# Questions at a Porin-Binder Interface

Target, a porin domain-containing protein from Oceanospirillaceae (perhaps one domain of it): MKKSLIALAVAGALTAPMIAQADATLYGSFRIGLQQESDVNGVDGTDRELDVADQSSRVGIKGDVDLGLDGTKGLFHWEANVSTADSNSYGATTGSGKSMFGERLAYIGAQGDWGKALIGRQYHPHYLLIQAPTNVFNPSSGDYGERFNLGNTYHKRTDNTIAYYSPSMNGFTFIAGAVVGSTGDDSDNSFDETVDGYNIAGVYTANNFTVAASYGDVESADAPAGDDSKEVWGLSAKYTMDALELMAKYEEADTETAGANTAEESVWELAARYTVGDTSFYGRYSDYEDDVTGLDLDQFGLGIQQKLGNGRVFLEHVNNDGDDTQAGDRTVAGYRLDF

Starting design, a 94-residue minibinder: GLYEDIEDLLKIEDQEELFNKVTKYMYRIAEKVENEKVRNVIYPAIYNLYLIYQKGKKNPKDFDREKFKRITRKFIKMAEQYEEANGVKFADKL

Backbone model:
């Protein structure tokens, strides 16, 4: 009896702080696949390699914090990529500087009836509203060929970001974001401004239908050959009807270097997902064009996913076709476990 | 200026002559561009013109003349913007 009471008290003490922090959630997703590529960079007859590849495994912690304010709570979210198949995926690419962890999210904020404000490394509003809806593939397949998401890496997860999300007003939400901070002009040729970029966006959701629009100015902080600026705007739509989801996006971007428009890019995508029980079938077609260079690239991909409780298996094939070094094929058979 | 010169070249009917003279003109402009990022636009632009030319070489009906003109005109427009922004005149040096 005394050992059982002590064991119960210890278990209670170990769980009581976690229960008292029930607003904090530890989570993760371990994702590994077999991957094969052909015609890499558009070069016919390049070797096909079957490889064990990480599919963006991750761990994180997120939650709410009592601020002692009526109607307003604190938020936090930390998330890291975790190397699974290749222990040197993050940090320095060679030598002793390699890391098992890569940065994904690191932000704090506040939320109440007035909306939500976030500061730190977070998903950029343009990515969330415009690019994510058509991102139906797992990361290795979905990120194959970087041209189909305009605005380079700035538009996915961005450091030094402040964002405000309004409350929903009859289905409408307004979003504004800014990337804050300047490295100055003394060491790296970046713009010498307090605000390095901004975005305004809106999303409307009614029943089975969501549409969004986004506009922003995106600047490269480390342009080695001169200043770059990029204006990016986009539209997205999603329609859900029972087992079927249909998604579309359109984006345009203009790049200016030394007073000249060096790229005039456009992308459109159509995607669909059909779910029957624990099985999903999905596909996407993407078209990229640069009017300045005449560069063309398109993508077609198909996938199937089977849920197995808190796990899943998937098979995906993506073809990038065009006269560009990003052309090629990728096939992935993957396995994912969530917790 | 650059616009008038290129529009004259784009009137050439012979596909090989058109390709050779247009790309030569574009390369001569690029050689005078000091900014490396702006100069480097020449490489994908010429590559895409070359692919159009190669398709037309295999089958003359496959020469996408409208796309050829579009790429060329966009490159020239970019070059004219560079001239205005940087106080240079490429046409005087060609």
């Amino acid at each position: 009896m005394k050992k059982s009471l002590i064991a119960l008290a210890v278990a209670g003490a170990l769980t009581a702080p976690m229960i008292a922090q029930a607003d904090a959630t530890l989570y993760g997703s371990f994702r590994i696949g077999l991957q094969q590529e052909s015609d890499v960079n558009g070069v016919d007859g390049t070797d096909r390699e079957l490889d064990v590849a990480d599919q963006s495994s991750r761990v994180g912690i997120k939650g709410d914090v009592d601020l002692g304010l009526d109607g307003t709570k604190g938020l936090f979210h930390w998330e890291a990529n975790v190397s699974t198949a290749d222990s040197n995926s993050y940090g320095a690419t060679t030598g002793s500087g390699k890391s098992m962890f890569g940065e994904r999210l690191a932000y704090i904020g506040a939320q109440g009836d007035w909306g939500k404000a976030l500061i730190g490394r977070q998903y950029h509003p343009h990515y969330l509203l415009i690019q994510a809806p058509t991102n139906v593939f797992n990361p290795s397949s979905g990120d194959y060929g970087e041209r189909f998401n305009l605005g380079n890496t700035y538009h996915k997860r961005t450091d030094n970001t402040i964002a405000y999300y309004s409350p929903s007003m009859n289905g409408f939400t307004f979003i504004a974001g800014a990337v804050v901070g300047s490295t100055g002009d003394d060491s790296d040729n970046s713009f010498d401004e307090t605000v390095d970029g901004y975005n305004i966006a809106g999303v409307y959701t009614a029943n089975n239908f969501t549409v969004a629009a986004s506009y922003g100015d995106v600047e490269s902080a480390d342009a080695p050959a001169g200043d770059d600026s990029k204006e990016v705007w986009g539209l997205s739509a999603k329609y859900t009807m029972d087992a079927l989801e249909l998604m579309a996006k359109y984006e345009e971007a203009d790049t200016e270097t030394a007073g000249a428009n060096t790229a005039e890019e456009s992308v459109w995508e159509l995607a669909a997902r059909y779910t029957v029980g624990d099985t999903s079938f999905y596909g996407r077609y993407s078209d990229y064009e640069d009017d300045v260079t005449g560069l063309d690239l398109d993508q077609f991909g198909l996938g199937i996913q089977q849920k197995l409780g808190n796990g899943r298996v998937f098979l995906e094939h993506v073809n990038n076709d065009g006269d560009d070094t990003q052309a090629g094929d990728r096939t992935v058979a993957g396995y994912r476990l969530d917790f | 200026g650059l616009y008038e010169d290129i529009e004259d070249l784009l009137k050439i009917e012979d596909q090989e002559e058109l390709f050779n003279k247009v790309t030569k003109y574009m390369y001569r402009i690029a050689e005078k561009v000091e900014n490396e990022k702006v100069r480097n636009v020449i490489y994908p632009a010429i590559y895409n013109l070359y692919l159009i030319y190669q398709k037309g070489k295999k089958n003359p009906k496959d020469f996408d003349r409208e796309k050829f003109k579009r790429i060329t005109r966009k490159f020239i427009k970019m070059a004219e913007q560079y001239e205005e922004a940087n106080g240079v005149k490429f046409a005087d040096k060609l």

The structures and outcomes below are all computed, and no experiment has yet tested any of them.

## Beside Asp296 and Asp323

Q: In the binder's helix 4, Lys67 forms a salt bridge with the target's Asp296; in helix 3, Ala45 only grazes the target's Thr293. Hypothetically, would Ala45Phe with Lys67Phe be predicted to make this binder worse at binding the target or better?

A: Worse, by a large predicted margin, so the starting design remains the working design. The model finds no reliable placement for either new side chain. A likely reason is that phenylalanine has no charge to offer Asp296, though the trial does not separate the two replacements.

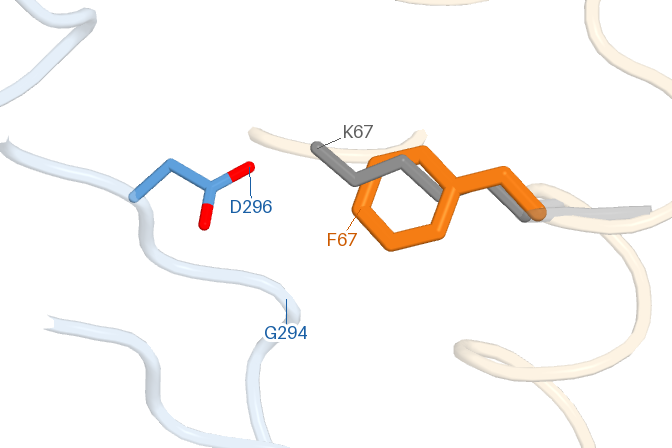
Close-up of Lys67Phe laid onto the earlier pose, with the target's Gly294 and Asp296. Only one of the repeated predictions is pictured each time, with dashes for its possible hydrogen bonds; a bond that most other predictions lack is treated as absent in the text.

Q: Tyr47 in helix 3 and Glu80 in helix 4 have no steady contact with the target. Explain how Tyr47Arg with Glu80Lys changes predicted binding.

A: It is predicted to boost binding, and both replacements are carried forward. Arg47 now hydrogen-bonds to the backbone of the target's Asp323, while Lys80 still touches nothing steadily. Elsewhere, Asn48 gains contact with Thr293, and Lys67 gains contact with Gly294 and a hydrogen bond to its backbone. The added positive charge may suit the acidic residues nearby, but the pair shares the credit.

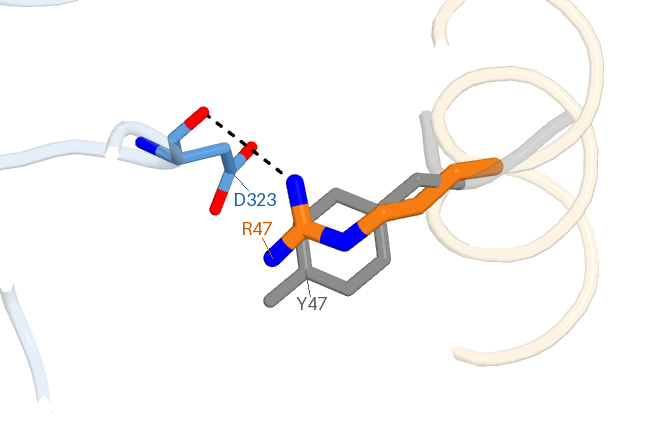
Close-up of Tyr47Arg, with the target's Asp323.

## From Asp228 to Glu289

Q: Lys37 in helix 3 pairs with the target's Asp228 and rests against Thr257. Ala45 touches Thr293, Ile71 in helix 4 lies against Gly294, and Asn86, also in helix 4, hydrogen-bonds to the backbone of Ala258. Are Lys37Tyr, Ala45Asn, Ile71Thr and Asn86Met together predicted to undermine what the working design already does well against the target?

A: Yes, they are predicted to undermine it badly, and the working design stands. None of the four new side chains is placed reliably. Tyrosine cannot replace the positive charge facing Asp228, which may contribute, but four changes at once leave the blame shared.

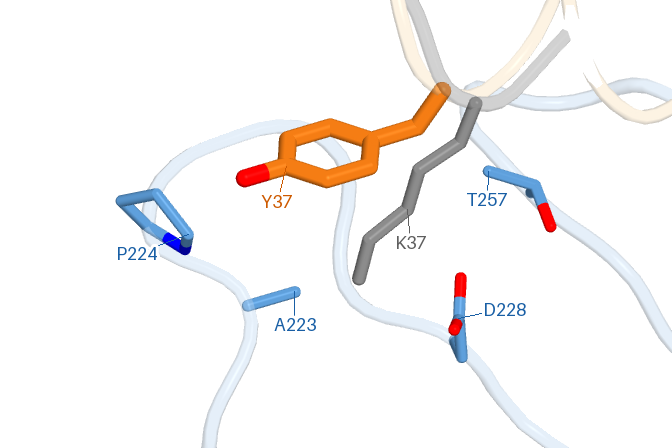
Close-up of Lys37Tyr laid onto the earlier pose, with the target's Ala223, Pro224, Asp228 and Thr257.

Q: Arg70 in helix 4 makes only slight contact with the target's Glu289. Hypothetically, would Arg70Glu be predicted to make this binder worse at binding the target or better?

A: Worse, and by a wide predicted margin, so Arg70 stays. The model cannot place Glu70 with confidence. This replacement stands alone, and the probable cause is repulsion: a negative side chain now sits where a positive one faced an acidic residue.

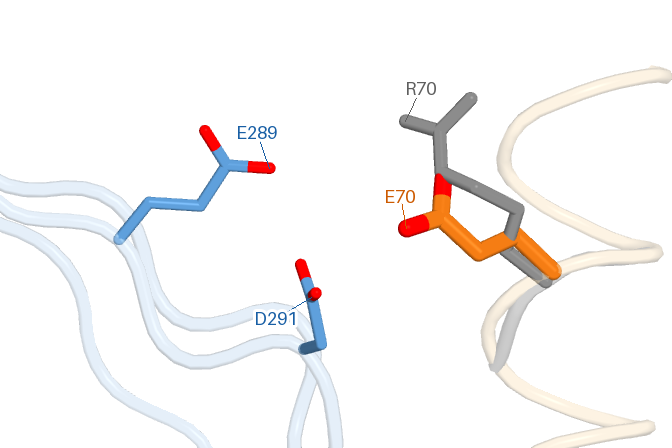
Close-up of Arg70Glu laid onto the earlier pose, with the target's Glu289 and Asp291.

Q: Two helix 4 residues change here. Met78 lies against the target's Thr262; Gln81 lies against Ala260 and hydrogen-bonds to the backbone of Asn261. Explain how Met78Gln with Gln81Ile changes predicted binding.

A: It is predicted to erode binding severely, and neither replacement is kept. The new contacts are not reliably modelled. Isoleucine's side chain cannot hydrogen-bond to Asn261 as glutamine's does, a plausible part of the loss, though the two changes are not separated.

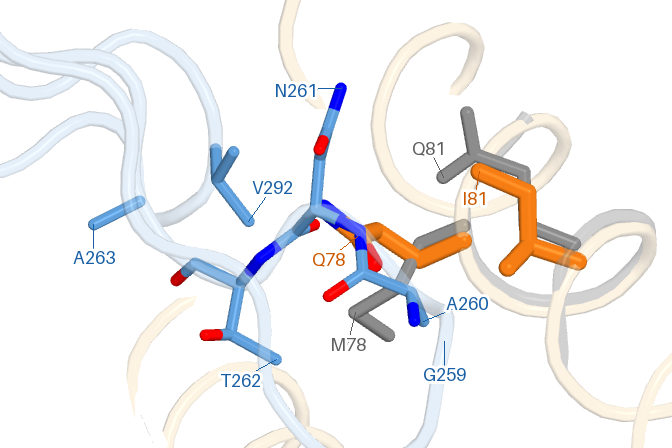
Close-up of Met78Gln and Gln81Ile laid onto the earlier pose, with the target's Gly259, Ala260, Asn261, Thr262, Ala263 and Val292.

Q: Tyr82 in helix 4 lies against the target's Ala258, and Ala45 in helix 3 against Thr293. Is Ala45Ile with Tyr82Lys predicted to undermine what the working design already does well?

A: Yes, it is predicted to undermine it by a large margin, and the working design is unchanged. Neither new side chain has a dependable position. Lysine lacks tyrosine's aromatic ring, which may matter beside Ala258, but Ala45Ile could share the blame.

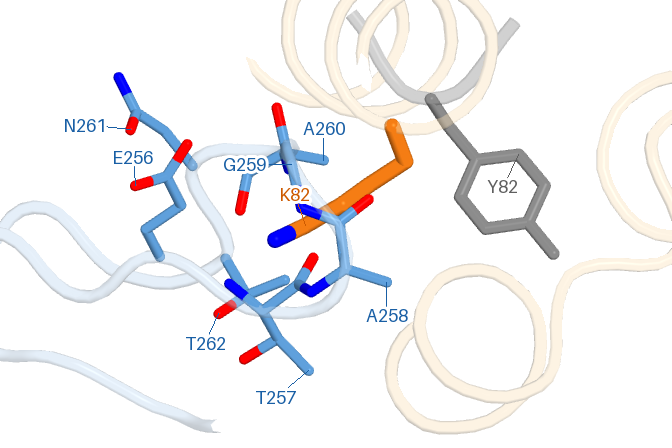
Close-up of Tyr82Lys laid onto the earlier pose, with the target's Glu256, Thr257, Ala258, Gly259, Ala260, Asn261 and Thr262.

## Around Gly294

Q: In helix 4, Ile71 lies against the target's Gly294, and Lys77 lightly touches Asn261 and Glu264. Hypothetically, would Ile71Thr with Lys77Phe be predicted to make this binder worse at binding the target or better?

A: Much worse, according to the prediction, so both original residues stay. The binder shifts on the target. Thr71 only brushes Val292, Thr293 and Gly294, Phe77 finds no steady contact, and Lys37 loses its contact with Thr257. Threonine is smaller and less greasy than isoleucine, which may weaken the hold here, though Lys77Phe is not ruled out.

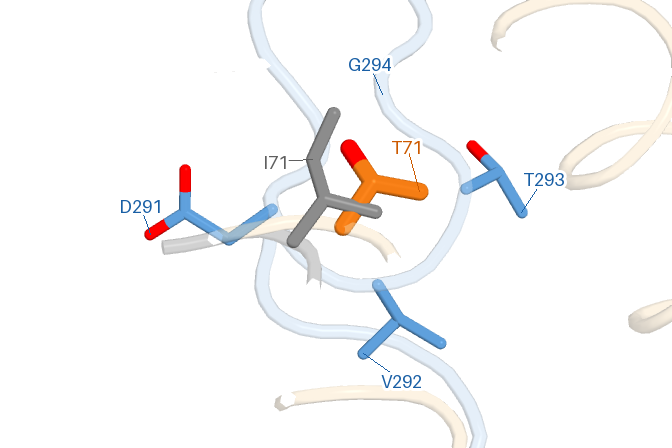
Close-up of Ile71Thr, with the target's Asp291, Val292, Thr293 and Gly294.

Q: In helix 3, Arg47 hydrogen-bonds to the backbone of the target's Asp323, and Asn48 does the same with Thr293 while touching Thr293 and Gly294. In helix 4, Ile71 meets Gly294 and Met78 meets Thr262. Explain how Arg47Lys, Asn48Leu, Ile71Val and Met78Trp together change predicted binding.

A: They are predicted to erode it heavily, and none is carried forward. No new contact can be read with confidence. Leucine's side chain cannot make the hydrogen bond that Asn48 makes, which may be one cause among four.

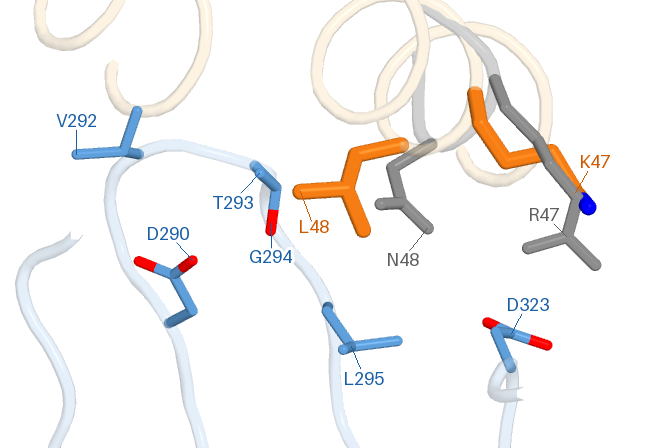
Close-up of Arg47Lys and Asn48Leu laid onto the earlier pose, with the target's Asp290, Val292, Thr293, Gly294, Leu295 and Asp323.

Q: Lys67 pairs with the target's Asp296, touches Gly294 and hydrogen-bonds to its backbone. Lys74, also in helix 4, pairs with Glu264 and touches Glu264 and Asp291. Is Lys67Arg with Lys74Asn predicted to undermine what the working design already does well?

A: Yes, it is predicted to undermine it greatly, and both lysines remain. Arg67 keeps only the hydrogen bond to Gly294. Asn74 touches Asp291 and hydrogen-bonds to its backbone, but leaves Glu264. Met78 gains contact with Ala260, while Asn48 loses Thr293. The loss of both salt bridges probably counts, without showing which replacement costs more.

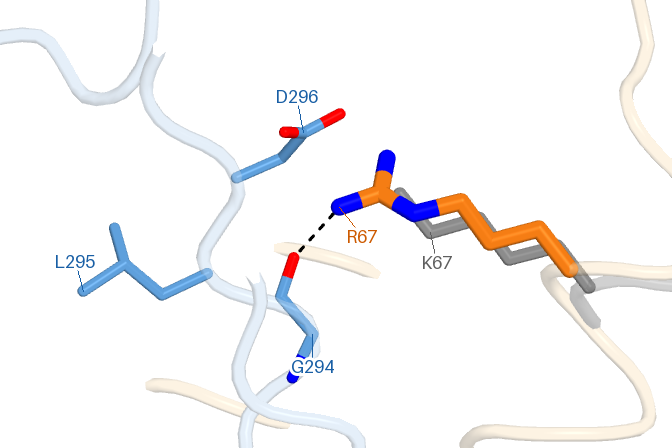
Close-up of Lys67Arg, with the target's Gly294, Leu295 and Asp296.

## Ala258, Thr293 and Asp228

Q: Ala45 touches the target's Thr293, and Tyr82 lies against Ala258. Hypothetically, would Ala45Asp with Tyr82Glu be predicted to make this binder worse at binding the target or better?

A: Worse, again by a large predicted margin, so the working design holds. Neither acidic side chain is placed reliably. Glutamate brings charge but no aromatic ring to Ala258, a possible reason, with Ala45Asp equally under suspicion.

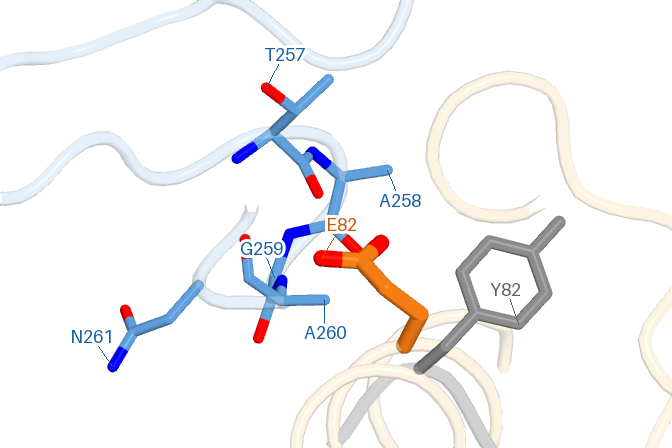
Close-up of Tyr82Glu laid onto the earlier pose, with the target's Thr257, Ala258, Gly259, Ala260 and Asn261.

Q: Asn48 hydrogen-bonds to the backbone of the target's Thr293 and touches Thr293 and Gly294. Explain how Asn48Met, on its own, changes predicted binding.

A: It is predicted to erode binding sharply, and Asn48 stays. Met48 has no trustworthy modelled contacts. Since this is the only change, the loss belongs to it, and the likely reason is that methionine cannot supply the hydrogen bond.

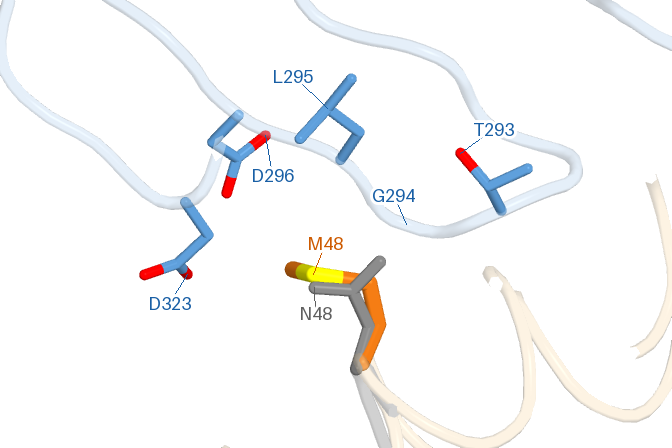
Close-up of Asn48Met laid onto the earlier pose, with the target's Thr293, Gly294, Leu295, Asp296 and Asp323.

Q: Asn35, in the loop before helix 3, lies against the target's Ala258. Lys37 pairs with Asp228 and touches Thr257. Is Asn35Asp with Lys37Pro predicted to undermine what the working design already does well?

A: Yes, it is predicted to undermine it by a wide margin, and neither replacement is kept. Asp35 still lies against Ala258, but Pro37 merely skims Ala225 and Thr257. Losing the charge pair with Asp228 is a likely cause, though Asn35Asp may contribute.

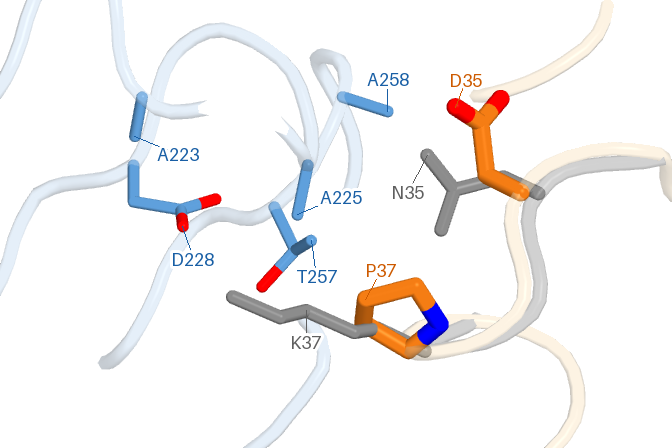
Close-up of Lys37Pro and Asn35Asp, with the target's Ala223, Ala225, Asp228, Thr257 and Ala258.

## Both helices, from Ala258 to Asp324

Q: Pro44 in helix 3 lies against the target's Thr293. Hypothetically, would Pro44Arg be predicted to make this binder worse at binding the target or better?

A: Better, the model predicts, and Arg44 joins the working design. It keeps the contact with Thr293 but sits near the target's Arg147, a like charge. Lys74 gains contact with Val292, while Ala45's contact with Thr293 weakens. These mixed changes do not clearly explain the gain.

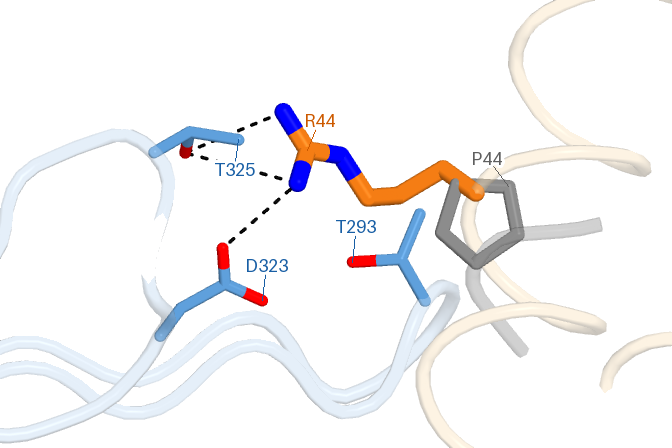
Close-up of Pro44Arg, with the target's Thr293, Asp323 and Thr325.

Q: Ala45 now grazes the target's Val292 and Thr293. Lys67 pairs with Asp296 and holds Gly294, Gln81 touches Ala260 and hydrogen-bonds to the backbone of Asn261, and Ala85 in helix 4 lies against Gly259. Explain how Ala45Leu, Lys67Glu, Gln81Arg and Ala85Val together change predicted binding.

A: They are predicted to erode it strongly, and all four are dropped. The model gives no dependable contacts for them. Glu67 would set a negative charge near Asp296, a plausible source of repulsion, but the others are not cleared.

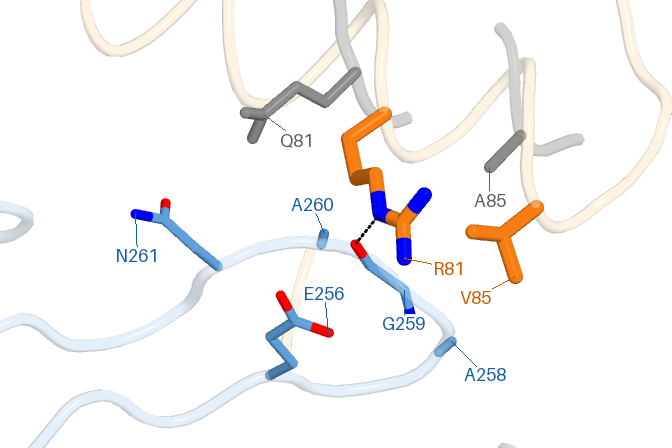
Close-up of Gln81Arg and Ala85Val, with the target's Glu256, Ala258, Gly259, Ala260 and Asn261.

Q: Tyr82 lies against the target's Ala258. Is Tyr82Arg, made alone, predicted to undermine what the working design already does well?

A: Yes, it is predicted to undermine it substantially, so Tyr82 stays. Arg82 hydrogen-bonds to the backbone of Ala258 and touches Ala260, and Lys37 gains a salt bridge with Asp222. Yet Gln81 loses Ala260, and Asn86 loses its hydrogen bond to Ala258. The missing aromatic ring may outweigh the new polar contacts.

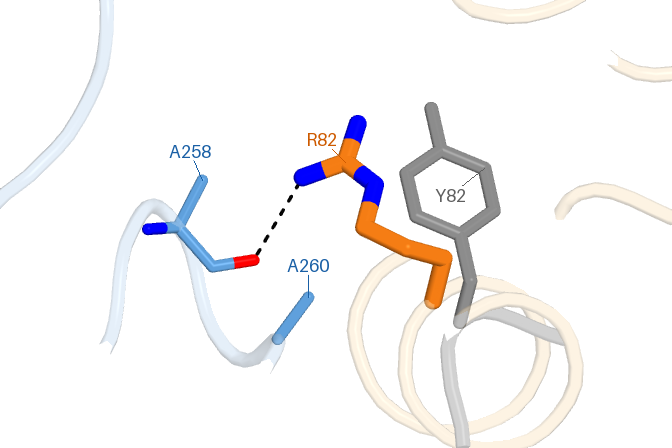
Close-up of Tyr82Arg, with the target's Ala258 and Ala260.

Q: Arg47 now pairs with the target's Asp324, and Asn48 holds Thr293 and Gly294, with a hydrogen bond to the backbone of Thr293. Asn20 in helix 2 and Ala79 in helix 4 have no steady contact. Hypothetically, would Asn20Lys, Arg47Tyr, Asn48His and Ala79Met together be predicted to make this binder worse at binding the target or better?

A: Better, by prediction, and all four are carried forward. His48 keeps Asn48's contacts and adds Leu295 and Asp323, while Tyr47 only skims Asp323. Lys20 and Met79 touch nothing steadily. Lys77 gains a salt bridge with Glu264 and Met78 reaches Asn261, though Lys74 loses Val292. Histidine's larger polar side chain may help, but the gain belongs to the group.

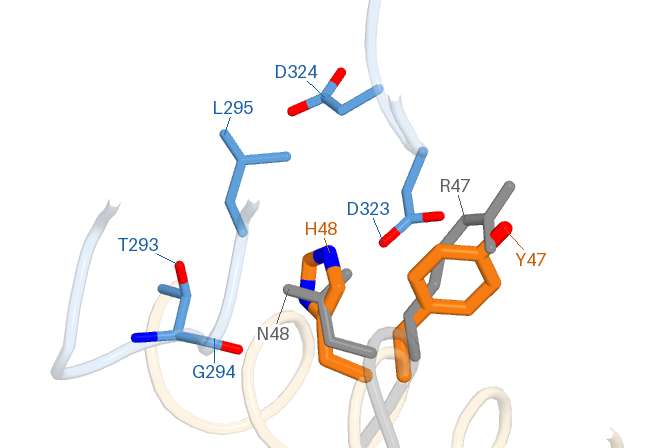
Close-up of Asn48His and Arg47Tyr, with the target's Thr293, Gly294, Leu295, Asp323 and Asp324.

Q: Asn35 grazes the target's Ala225, Thr257 and Ala258, and Ala45 grazes Val292 and Thr293. Lys74 pairs with Glu264 and touches Asp291, and Asn86 hydrogen-bonds to the backbone of Ala258. Explain how Asn35Asp, Ala45Ser, Lys74Phe and Asn86His together change predicted binding.

A: They are predicted to erode it greatly, and the working design is kept. Asp35 lies against Ala258, Ser45 hydrogen-bonds to the backbone of Val292, Phe74 touches Glu264, Asp291 and Val292, and His86 keeps its predecessor's bond. But His48 loses its hydrogen bond to Thr293, and Tyr82 loses Ala258. Phenylalanine cannot pair with Glu264, one likely cause among several.

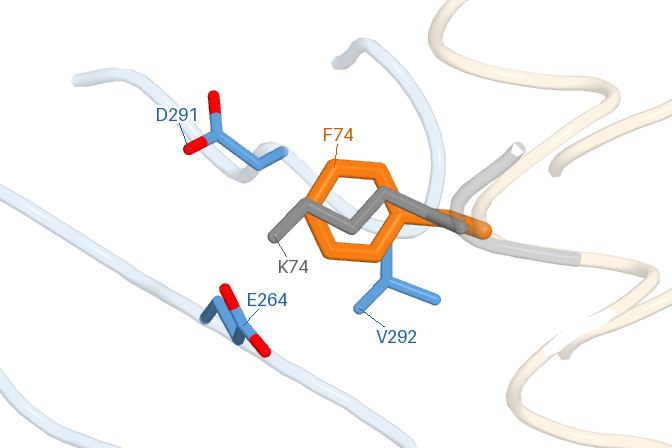
Close-up of Lys74Phe, with the target's Glu264, Asp291 and Val292.

The overall best is therefore the design carrying Asn20Lys, Pro44Arg, Asn48His, Ala79Met and Glu80Lys relative to the start, with position 47 back to tyrosine. It is predicted to bind far better than the starting design, through a confidently modelled interface.

Final design: GLYEDIEDLLKIEDQEELFKKVTKYMYRIAEKVENEKVRNVIYRAIYHLYLIYQKGKKNPKDFDREKFKRITRKFIKMMKQYEEANGVKFADKL

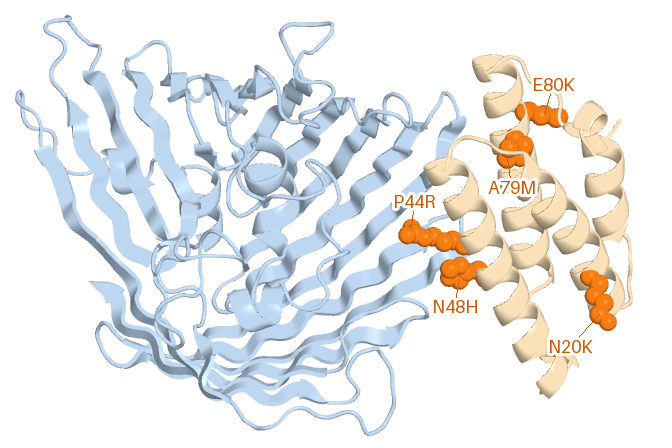
The whole final complex, target pale blue and binder pale orange, with the side chains that differ from the start as orange spheres.

## What this target wants from a binder

Q: Which positions carry the interface, and what does each need?

A: The predictions favor positive charge facing the target's acidic residues: Lys37 at Asp228, Lys67 at Asp296, and Lys74 at Glu264. Every replacement tried at these three fares worse, always in company, so each one's share is uncertain. Arg70 has firmer support, since glutamate alone is costly there.

Position 48 favors a polar side chain that hydrogen-bonds to the backbone of Thr293. Methionine alone fails, while histidine appears in a winning group. Position 82 favors tyrosine against Ala258: arginine alone fails, and lysine and glutamate fail in pairs. Arginine at 44 improves on proline by itself, for reasons the contacts leave open.

With less certainty, the predictions favor keeping Ile71 by Gly294, Met78 by Thr262, Gln81 by Asn261 and Ala85 by Gly259, along with a small alanine at 45. Position 47 stays unsettled, since arginine and tyrosine each arrive within a winning group.

Q: What is best avoided?

A: The predictions speak against acidic side chains facing the target's own acids, greasy ones where a hydrogen bond is needed, and trading away Tyr82's ring for charge.